# Reading an antibody interface with cytochrome c oxidase assembly factor 5

The starting design is an antibody Fv that sits across the helices of cytochrome c oxidase assembly factor 5 from Wallemia ichthyophaga. All structures and binding outcomes here are computed predictions, not measurements.

Target: MGACGKLRSQLAECLSKSECLQSGKSAQECLREDQVPRECQQLRLAFMECKRDLLDARKRFRGVSGGGN

Starting design: VH: QVQLVQSGGGVVQPRRSLRLSCAASGFTFSDYAMHWVRQAPGKGLEWVAVIEAGGDNKYYADSVKGRFTVSRDNSKNTLYLQMNSLRAEDTSVYYCARNKLRDYSLDGFFTVLDTWGQGTLVTVSS VL: QPVLTQPPSASGSPGQRVTISCSGSSSNIGFFGVNWYQQLPGTAPKLLIYSNNERPSGVPDRFSGSKSGTSASLAISGLQSEDEAVYYCAANDMSLPGGLVFGGGTKLTVL

Computed backbone of the complex, before any changes:
């Protein structure tokens, strides 16, 4: 399981049980229309923050004179 | 202009190796997940691999797992596919493609391949 | 065998409307939605429709998509000779983090 992969799986499981997904809408439609249960919304925010932290750490290394490790 | 230009294909014998390259331009390469998709002659599309923008997360189709390695060099805006232990069934045109969605915006959930390279033929023949 | 099921061929005359079906499951189309790719002879695939029914810039509005449950449809109205191509439906799948499953492709013949 890659970085943020556990949160991704938890979010997918949460959304699959939601009323919005059960009504036949796709996850993208449900997320765009804010038809996401509170518990799934917390997982959504955690997943997005995890991905942002990965990207920001990468940019900090790249911003230091040629991107040392 | 968003562009992907591929190189590195050819004819190789079974159990040999080959590395494919895909050079990106016109976008911030390091913000996007990149994919490999292949197409055997006369057949449909088969997803092969993805490497997320961070470079740490890589996923493979079962058919290539353990034999192929996807990698990226963000300083050269280049995506790679290292293909080891090649088999006849790996004969395909290999395409690189960019996921339209930026990595921090739920990239791991949704994949929309909005830009494709021109394709590189790999023929595995004795 | 392709994970998503498409008819292997379709045909129509210029000016007509053609639909191409795609059948999947709750783990792919149902959850993630569907995208469509066009592959003209001898060329790389090109994104045609994403998120079930959205067109990228440059794709004419005579191409449209829809999803109902685990099934999807691509419609092409005002059929033109340059629409002759292979059309693939694609979706993420819960078993493939970040990956795609494709239909087998539908070869559209015009006239």
């Amino acid at each position: 399981m890659g970085a943020c992969g556990k949160l991704r799986s938890q979010l997918a499981e949460c959304l699959s049980k939601s009323e919005c997904l059960q009504s036949g809408k796709s996850a993208q439609e449900c997320l765009r229309e804010d038809q996401v249960p509170r518990e799934c919304q917390q997982l959504r925010l955690a997943f997005m923050e995890c991905k942002r932290d990965l990207l920001d750490a990468r940019k900090r290394f790249r911003g230091v004179s040629g991107g040392g490790n | 202009q968003v562009q992907l230009v591929q190189s590195g294909g050819g004819v190789v014998q079974p159990r040999r190796s080959l590395r494919l390259s895909c050079a990106a331009s016109g976008f911030t390469f390091s913000d996007y997940a990149m994919h490999w998709v292949r197409q055997a002659p006369g057949k449909g599309l088969e997803w092969v691999a993805v490497i997320e923008a961070g470079g740490d997360n890589k996923y493979y189709a079962d058919s290539v797992k353990g034999r192929f390695t996807v990698s990226r060099d963000n300083s050269k805006n280049t995506l790679y596919l290292q293909m080891n232990s090649l088999r006849a069934e790996d004969t395909s045109v290999y395409y690189c493609a960019r996921n339209k969605l930026r990595d921090y915006s739920l990239d791991g959930f949704f994949t929309v391949l909005d830009t494709w390279g021109q394709g590189t033929l790999v023929t595995v023949s004795s | 065998q392709p994970v998503l099921t498409q008819p292997p061929s379709a045909s129509g005359s210029p000016g007509q409307r053609v639909t191409i079906s795609c059948s999947g499951s709750s783990s792919n189309i149902g959850f993630f939605g569907v995208n469509w790719y066009q592959q003209l002879p001898g060329t790389a695939p090109k994104l045609l429709i994403y998120s079930n029914n959205e067109r990228p810039s440059g794709v004419p509005d005579r191409f449209s998509g829809s999803k109902s449950g685990t099934s999807a449809s691509l419609a092409i109205s005002g059929l033109q000779s340059e629409d002759e191509a292979v059309y693939y439906c694609a979706a993420n799948d819960m078993s493939l983090p970040g990956g795609l499953v494709f239909g087998g492709g539908t070869k559209l013949t015009v006239l």

Numbering is sequential along each chain. Binder residues are marked VH or VL; unmarked residues are the target's.

CDR-H2 meets the N-terminus, K51 and R58, while CDR-H3 and CDR-L1 lay hydrophobic side chains against the helices. Each mutant is made from, and compared with, the incumbent, the best design so far.

## Mutant 1

VH takes Y to S at position 104 and F to V at position 110. The old rings touch L55 and A27, Q28 and L31, respectively. What does this do to binding?

Result: It impairs predicted binding, and no reliable pose emerges. Shrinking both side chains probably sacrifices hydrophobic contact.

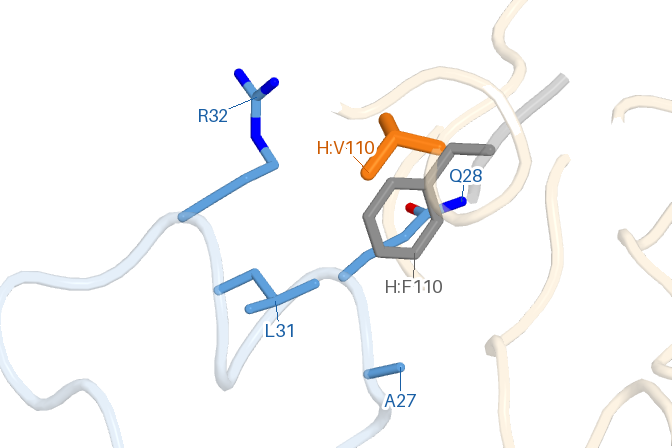
VH F to V at position 110 near A27, Q28 and L31, with the old side chain gray, the new orange and target residues blue. In every panel, a dashed line is a polar contact in that particular model; a bond that most other predictions lack is treated as absent in the text.

## Mutant 2

VH takes G to I at position 54 and Y to L at position 104. The glycine backbone hydrogen-bonds to R58; the tyrosine touches L55. Does this mutant retain less affinity?

Result: No, predicted affinity is about the same, so the incumbent stays. Both new residues contact L55, and isoleucine also reaches L54, perhaps offsetting the lost salt bridge between VH D56 and R58.

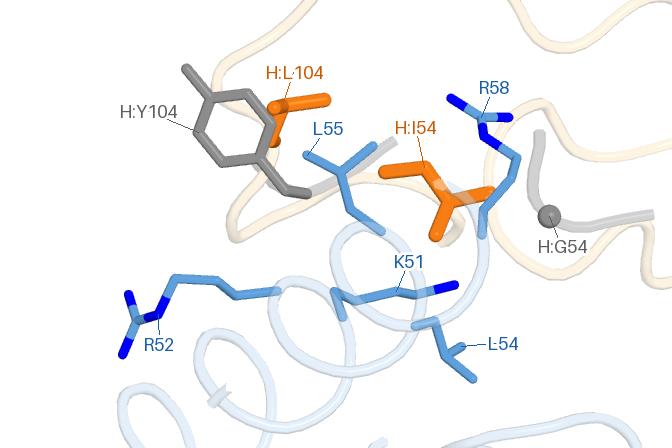
VH G to I at position 54 and Y to L at position 104, near L54 and L55.

## Mutant 3

VH takes N to G at position 57 and L to M at position 106; VL takes G to A at position 98. The asparagine contacts G2 and A3, the leucine F47 and M48, and the glycine grazes R8. Is binding worse?

Result: No, it is predicted to be roughly equivalent, and the incumbent stays. Methionine keeps leucine's partners. A new backbone bond from VH F109 to R8 may help offset losing the asparagine's contacts.

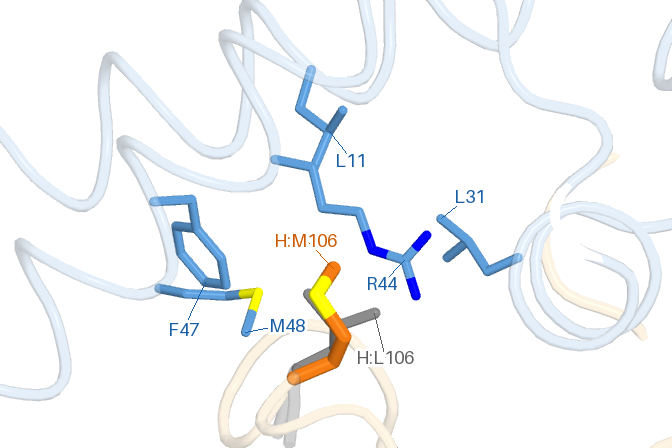
VH L to M at position 106, near F47 and M48.

## Mutant 4

VH takes G to S at position 54 and D to Y at position 56. The old residues hold R58 by a backbone hydrogen bond and a salt bridge, respectively. Is the pair affinity-enhancing, reducing or neutral?

Result: Affinity-enhancing in the prediction, making this the incumbent. Both new residues rest against L54, suggesting that covering this leucine outweighs the old polar contacts.

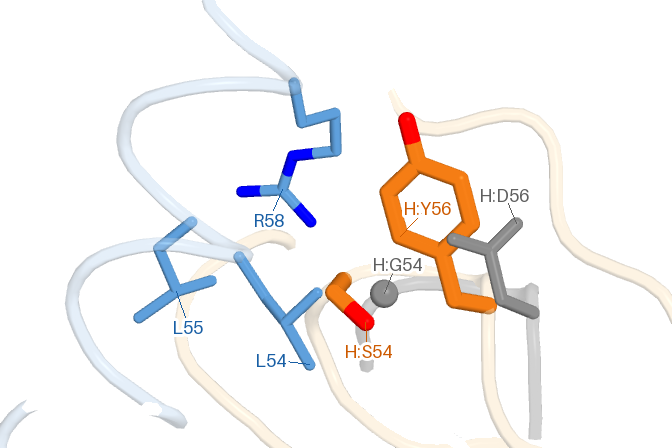
VH G to S at position 54 and D to Y at position 56, near L54 and R58.

## Mutant 5

Suppose VH takes E to L at position 52, and VL P to E at position 97. The original glutamate pairs with K51; the proline grazes R8. What happens to binding?

Result: Predicted binding falls sharply, and placement becomes uncertain. Leucine cannot balance the charge of K51, though losing proline may also loosen CDR-L3.

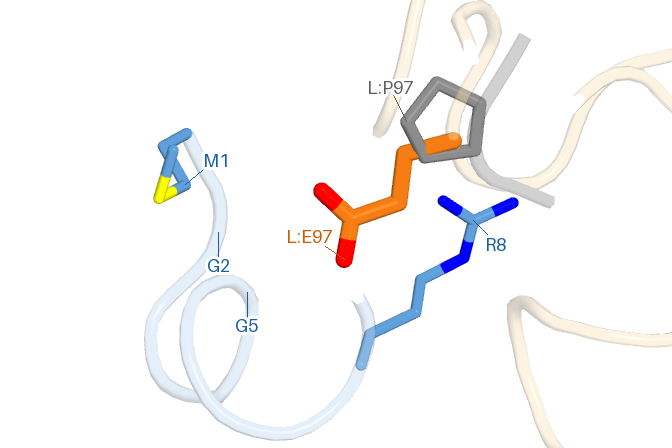
VL P to E at position 97, near R8.

## Mutant 6

VH takes F to V at position 109, and VL G to K at position 98. The ring lies against R8, L11, A12 and F47; the glycine grazes R8. How does binding respond?

Result: Modelled binding is severely impaired, with no dependable pose. Valine may underfill the ring's site, and lysine may repel R8.

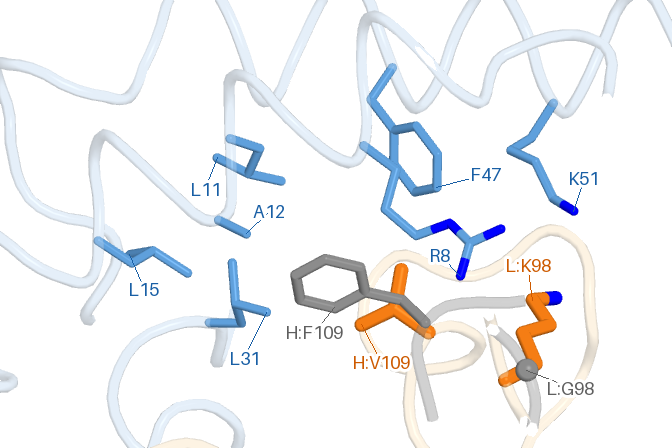
VH F to V at position 109 and VL G to K at position 98, near R8 and L11.

## Mutant 7

VH takes E to D at position 52, and VL F to V at position 31. The glutamate pairs with K51; the phenylalanine covers A12, L15, S16, L21 and A27. Is less affinity retained?

Result: Yes, far less is predicted. Aspartate keeps the salt bridge, but valine loses L15 and A27, including a backbone hydrogen bond, and other VL polar contacts disappear. The missing ring seems the likelier cause.

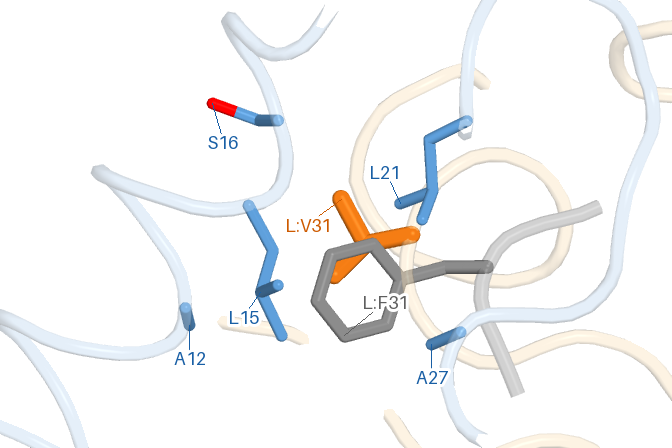
VL F to V at position 31, near L15, L21 and A27.

## Mutant 8

VH takes D to S at position 107 and F to Q at position 109. The aspartate has no stable contact; the ring meets R8, L11, A12 and F47. Is this a worse binder?

Result: Yes, it is predicted to be far worse, without a trustworthy pose. Polar glutamine probably suits this largely hydrophobic site poorly.

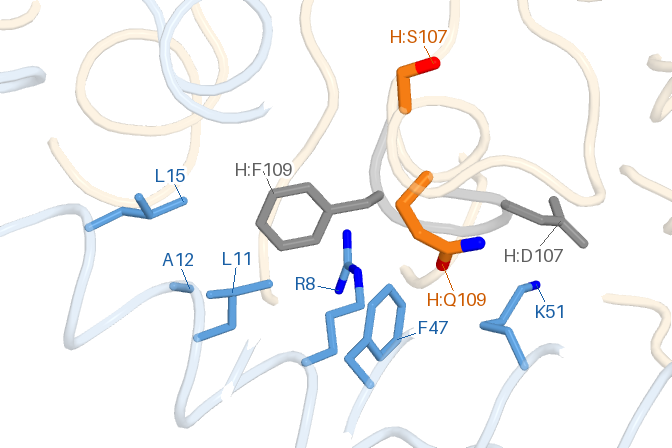
VH D to S at position 107 and F to Q at position 109, near L11 and F47.

## Mutant 9

VH takes R to N at position 102 and S to G at position 105. The arginine lacks a steady partner; the serine brushes M48. How would you categorise the pair?

Result: Predicted to enhance affinity, it is carried forward. Neither position gains contacts, but VH Y104 reaches L31 and R32, and VH L106 trades M48 for L11. Glycine's flexibility may let CDR-H3 settle differently.

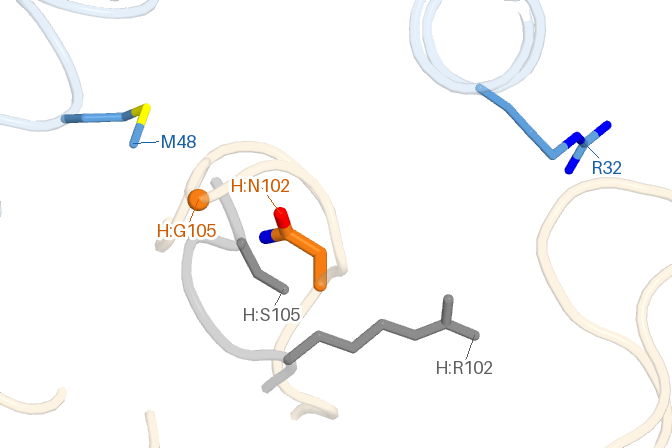
VH R to N at position 102 and S to G at position 105, with R32 and M48.

## Mutant 10

Suppose VH takes K to R at position 100 and Y to L at position 104, and VL M to L at position 94. The lysine has no steady contact, the tyrosine touches L31 and R32, and the methionine grazes R8 and S16. What happens?

Result: Predicted binding increases, giving a new incumbent. VH L104 adds Q28 and keeps a backbone bond to R44. New polar links join VH E52 to R8, VH N102 to Q28 and VH D103 to R32. These may explain the gain, though no single change is isolated.

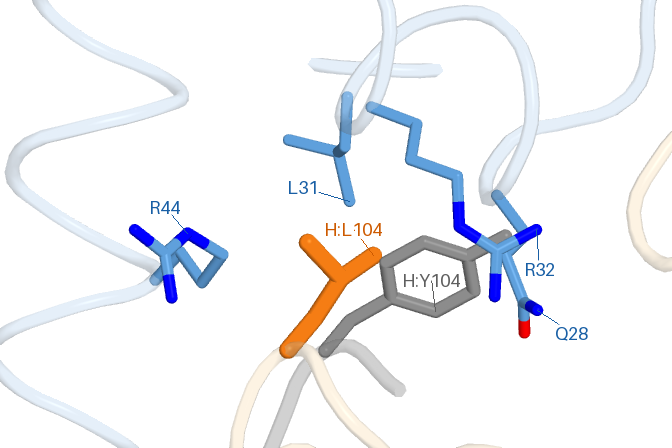
VH Y to L at position 104, near Q28, L31 and R32.

## Mutant 11

VH takes Y to N at position 56 and G to N at position 105; VL takes F to L at position 32. The tyrosine covers L54, while the others graze M48 and S26, respectively. What does this do to binding?

Result: It greatly impairs predicted binding. The asparagines contact L54, R58 and M48, but VH S54 leaves L54, VH E52 loses R8 and VH N102 loses Q28. Altered loop shapes may be responsible.

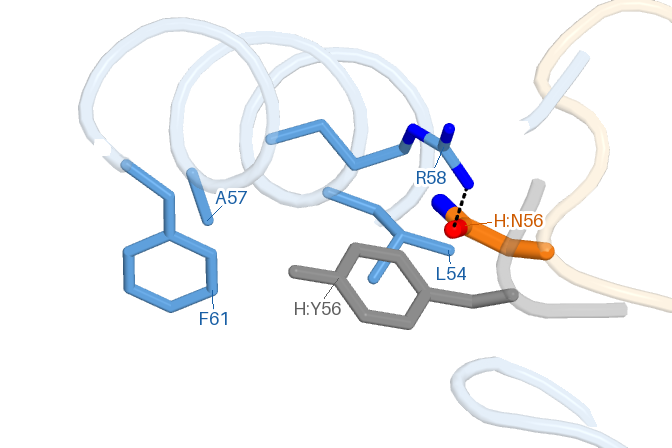
VH Y to N at position 56, near L54 and R58.

## Mutant 12

VH takes Y to F at position 56 and L to K at position 104; VL takes G to E at position 30. The tyrosine covers L54, the leucine Q28, L31 and R32, and the glycine skims L21, K25 and S26. Does less affinity remain?

Result: Yes, much less, as computed. Phenylalanine and glutamate keep the old contacts. Lysine pairs with D34 but sits near positive R44, and VH D103 loses R32. Repulsion and lost packing plausibly outweigh the new bridge.

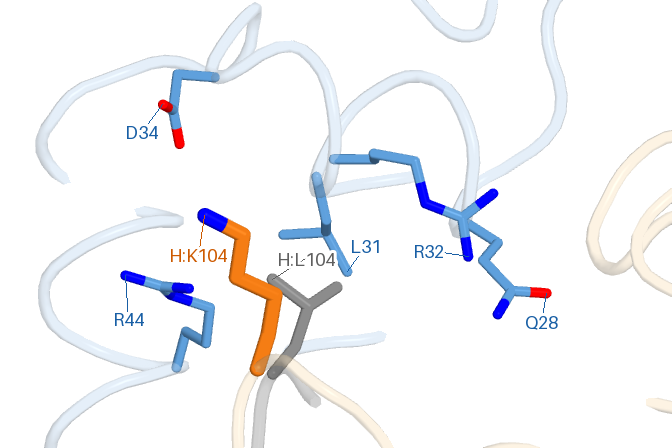
VH L to K at position 104, near D34 and R44.

## Mutant 13

VH takes S to Y at position 30, S to Q at position 54 and N to Q at position 102. In order, the old residues bond to R58 through the backbone, touch L54 and L55, and hydrogen-bond to Q28. Is binding worse?

Result: Yes, far worse in the model. The pose shifts, and of the three only VH Q54 even grazes the target. The larger side chains may not fit the earlier arrangement.

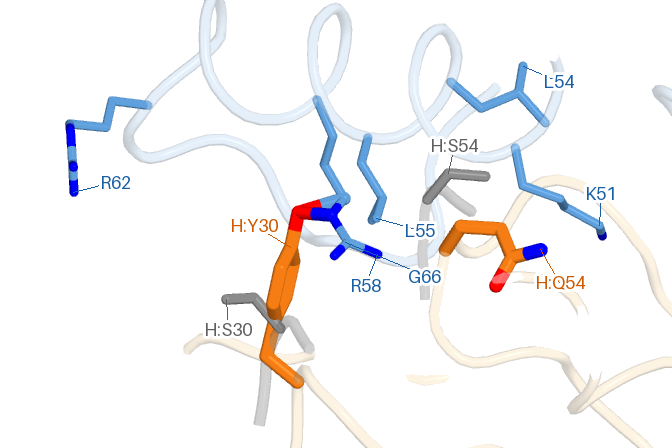
VH S to Y at position 30 and S to Q at position 54, near L55 and R58.

## Mutant 14

VH takes G to S at position 105, and VL F to Y at position 31. The glycine brushes M48; the ring covers the patch around L15 and L21. Is this enhancing, reducing or neutral?

Result: Strongly affinity-reducing, by prediction. Tyrosine bonds to the A12 backbone but loses L15, while serine presses on M48. The polar links gained in mutant 10 vanish. Either the ring's hydroxyl or a stiffer CDR-H3 could be responsible.

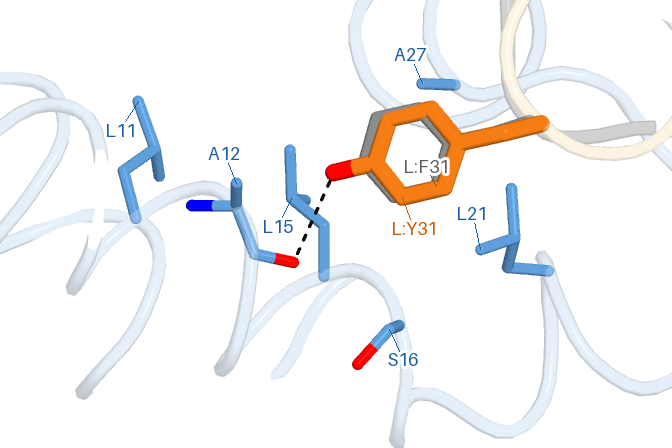
VL F to Y at position 31, near A12 and L15.

## Mutant 15

Suppose VH takes N to Y at position 57, and VL L to E at position 94. The asparagine touches G2 and bonds to the A3 backbone; the leucine skims A12 and S16. What happens?

Result: Computed binding drops steeply, leaving the pose unresolved. Since glycine is tolerated at VH position 57 in mutant 3, added bulk or charge seems likelier to blame than the lost bond.

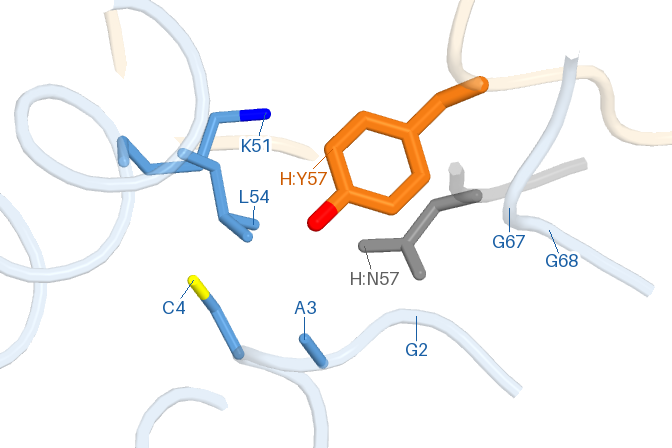
VH N to Y at position 57, near G2 and A3.

## Mutant 16

VH takes D to E at position 103, L to Y at position 104 and G to D at position 108. The old aspartate pairs with R32, the leucine covers Q28, L31 and R32, and the glycine backbone bonds to R8. What is the effect?

Result: Predicted binding is essentially unchanged, and the incumbent stays. Tyrosine keeps leucine's contacts. Glutamate loses R32, but a bridge from VH D108 to K51 may compensate.

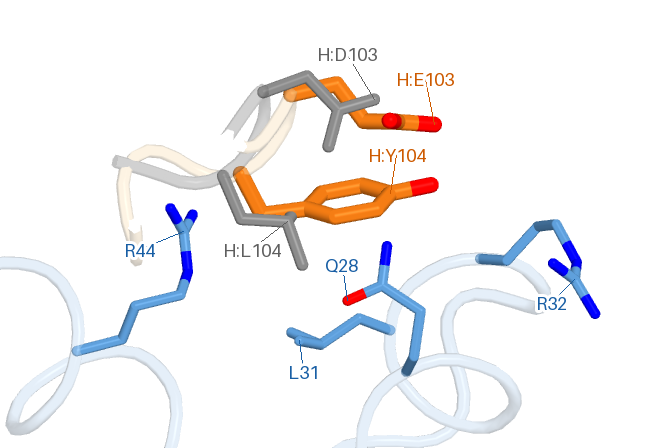
VH D to E at position 103 and L to Y at position 104, near Q28 and R32.

## Mutant 17

VH takes E to Y at position 52 and F to D at position 109. The glutamate bridges R8 and K51; the ring contacts R8, L11, A12 and L15. Is less affinity retained?

Result: Yes, predicted affinity is far lower. The pose shifts, with aspartate meeting F47 and pairing with K51, which tyrosine only grazes. That bridge apparently cannot replace the lost packing and charge pairs.

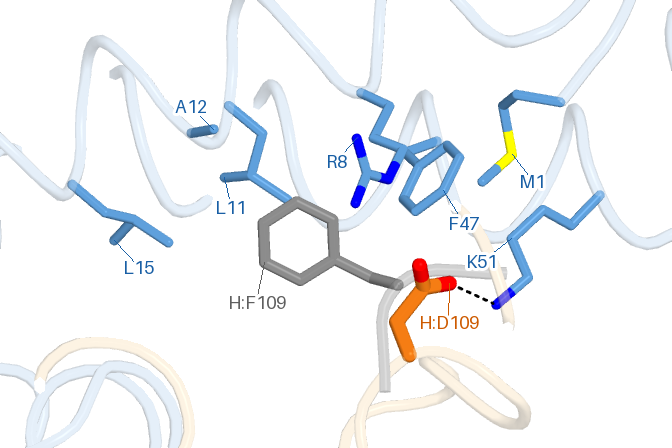
VH F to D at position 109, near L11, F47 and K51.

## What the target wants

The best design is mutant 10, which includes the changes from mutants 4 and 9 and is predicted to bind far better than the start.

Final design: VH: QVQLVQSGGGVVQPRRSLRLSCAASGFTFSDYAMHWVRQAPGKGLEWVAVIEASGYNKYYADSVKGRFTVSRDNSKNTLYLQMNSLRAEDTSVYYCARNRLNDLGLDGFFTVLDTWGQGTLVTVSS VL: QPVLTQPPSASGSPGQRVTISCSGSSSNIGFFGVNWYQQLPGTAPKLLIYSNNERPSGVPDRFSGSKSGTSASLAISGLQSEDEAVYYCAANDLSLPGGLVFGGGTKLTVL

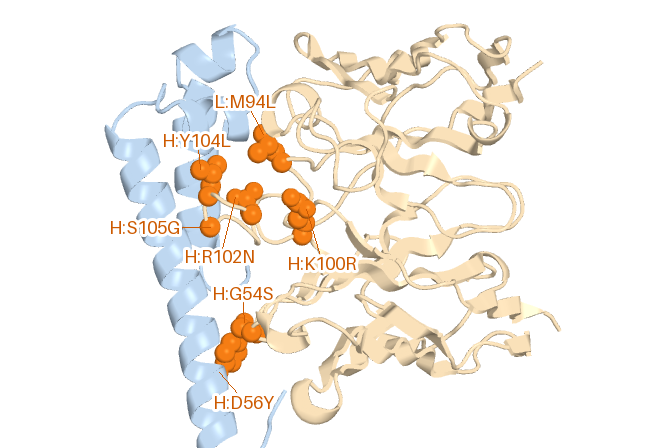
The final complex, with the target pale blue, the binder pale orange and side chains differing from the start as orange spheres.

The predictions favor phenylalanine at VH position 109 and VL position 31, against the helix bearing A12 and L15, and glutamate at VH position 52, pairing with R8 and K51. Around these, they favor VH S54 and VH Y56 over L54, leucine or tyrosine at VH position 104 beside L31, flexible VH G105, and hydrophobic side chains at VH positions 106 and 110. Polar partners for Q28 and R32 complete the interface.

They disfavor shrinking the central rings or making them polar, removing the acid beside K51, placing positive charge near R44, and crowding the N-terminus. Because every mutant combines changes, each single-position preference remains an inference.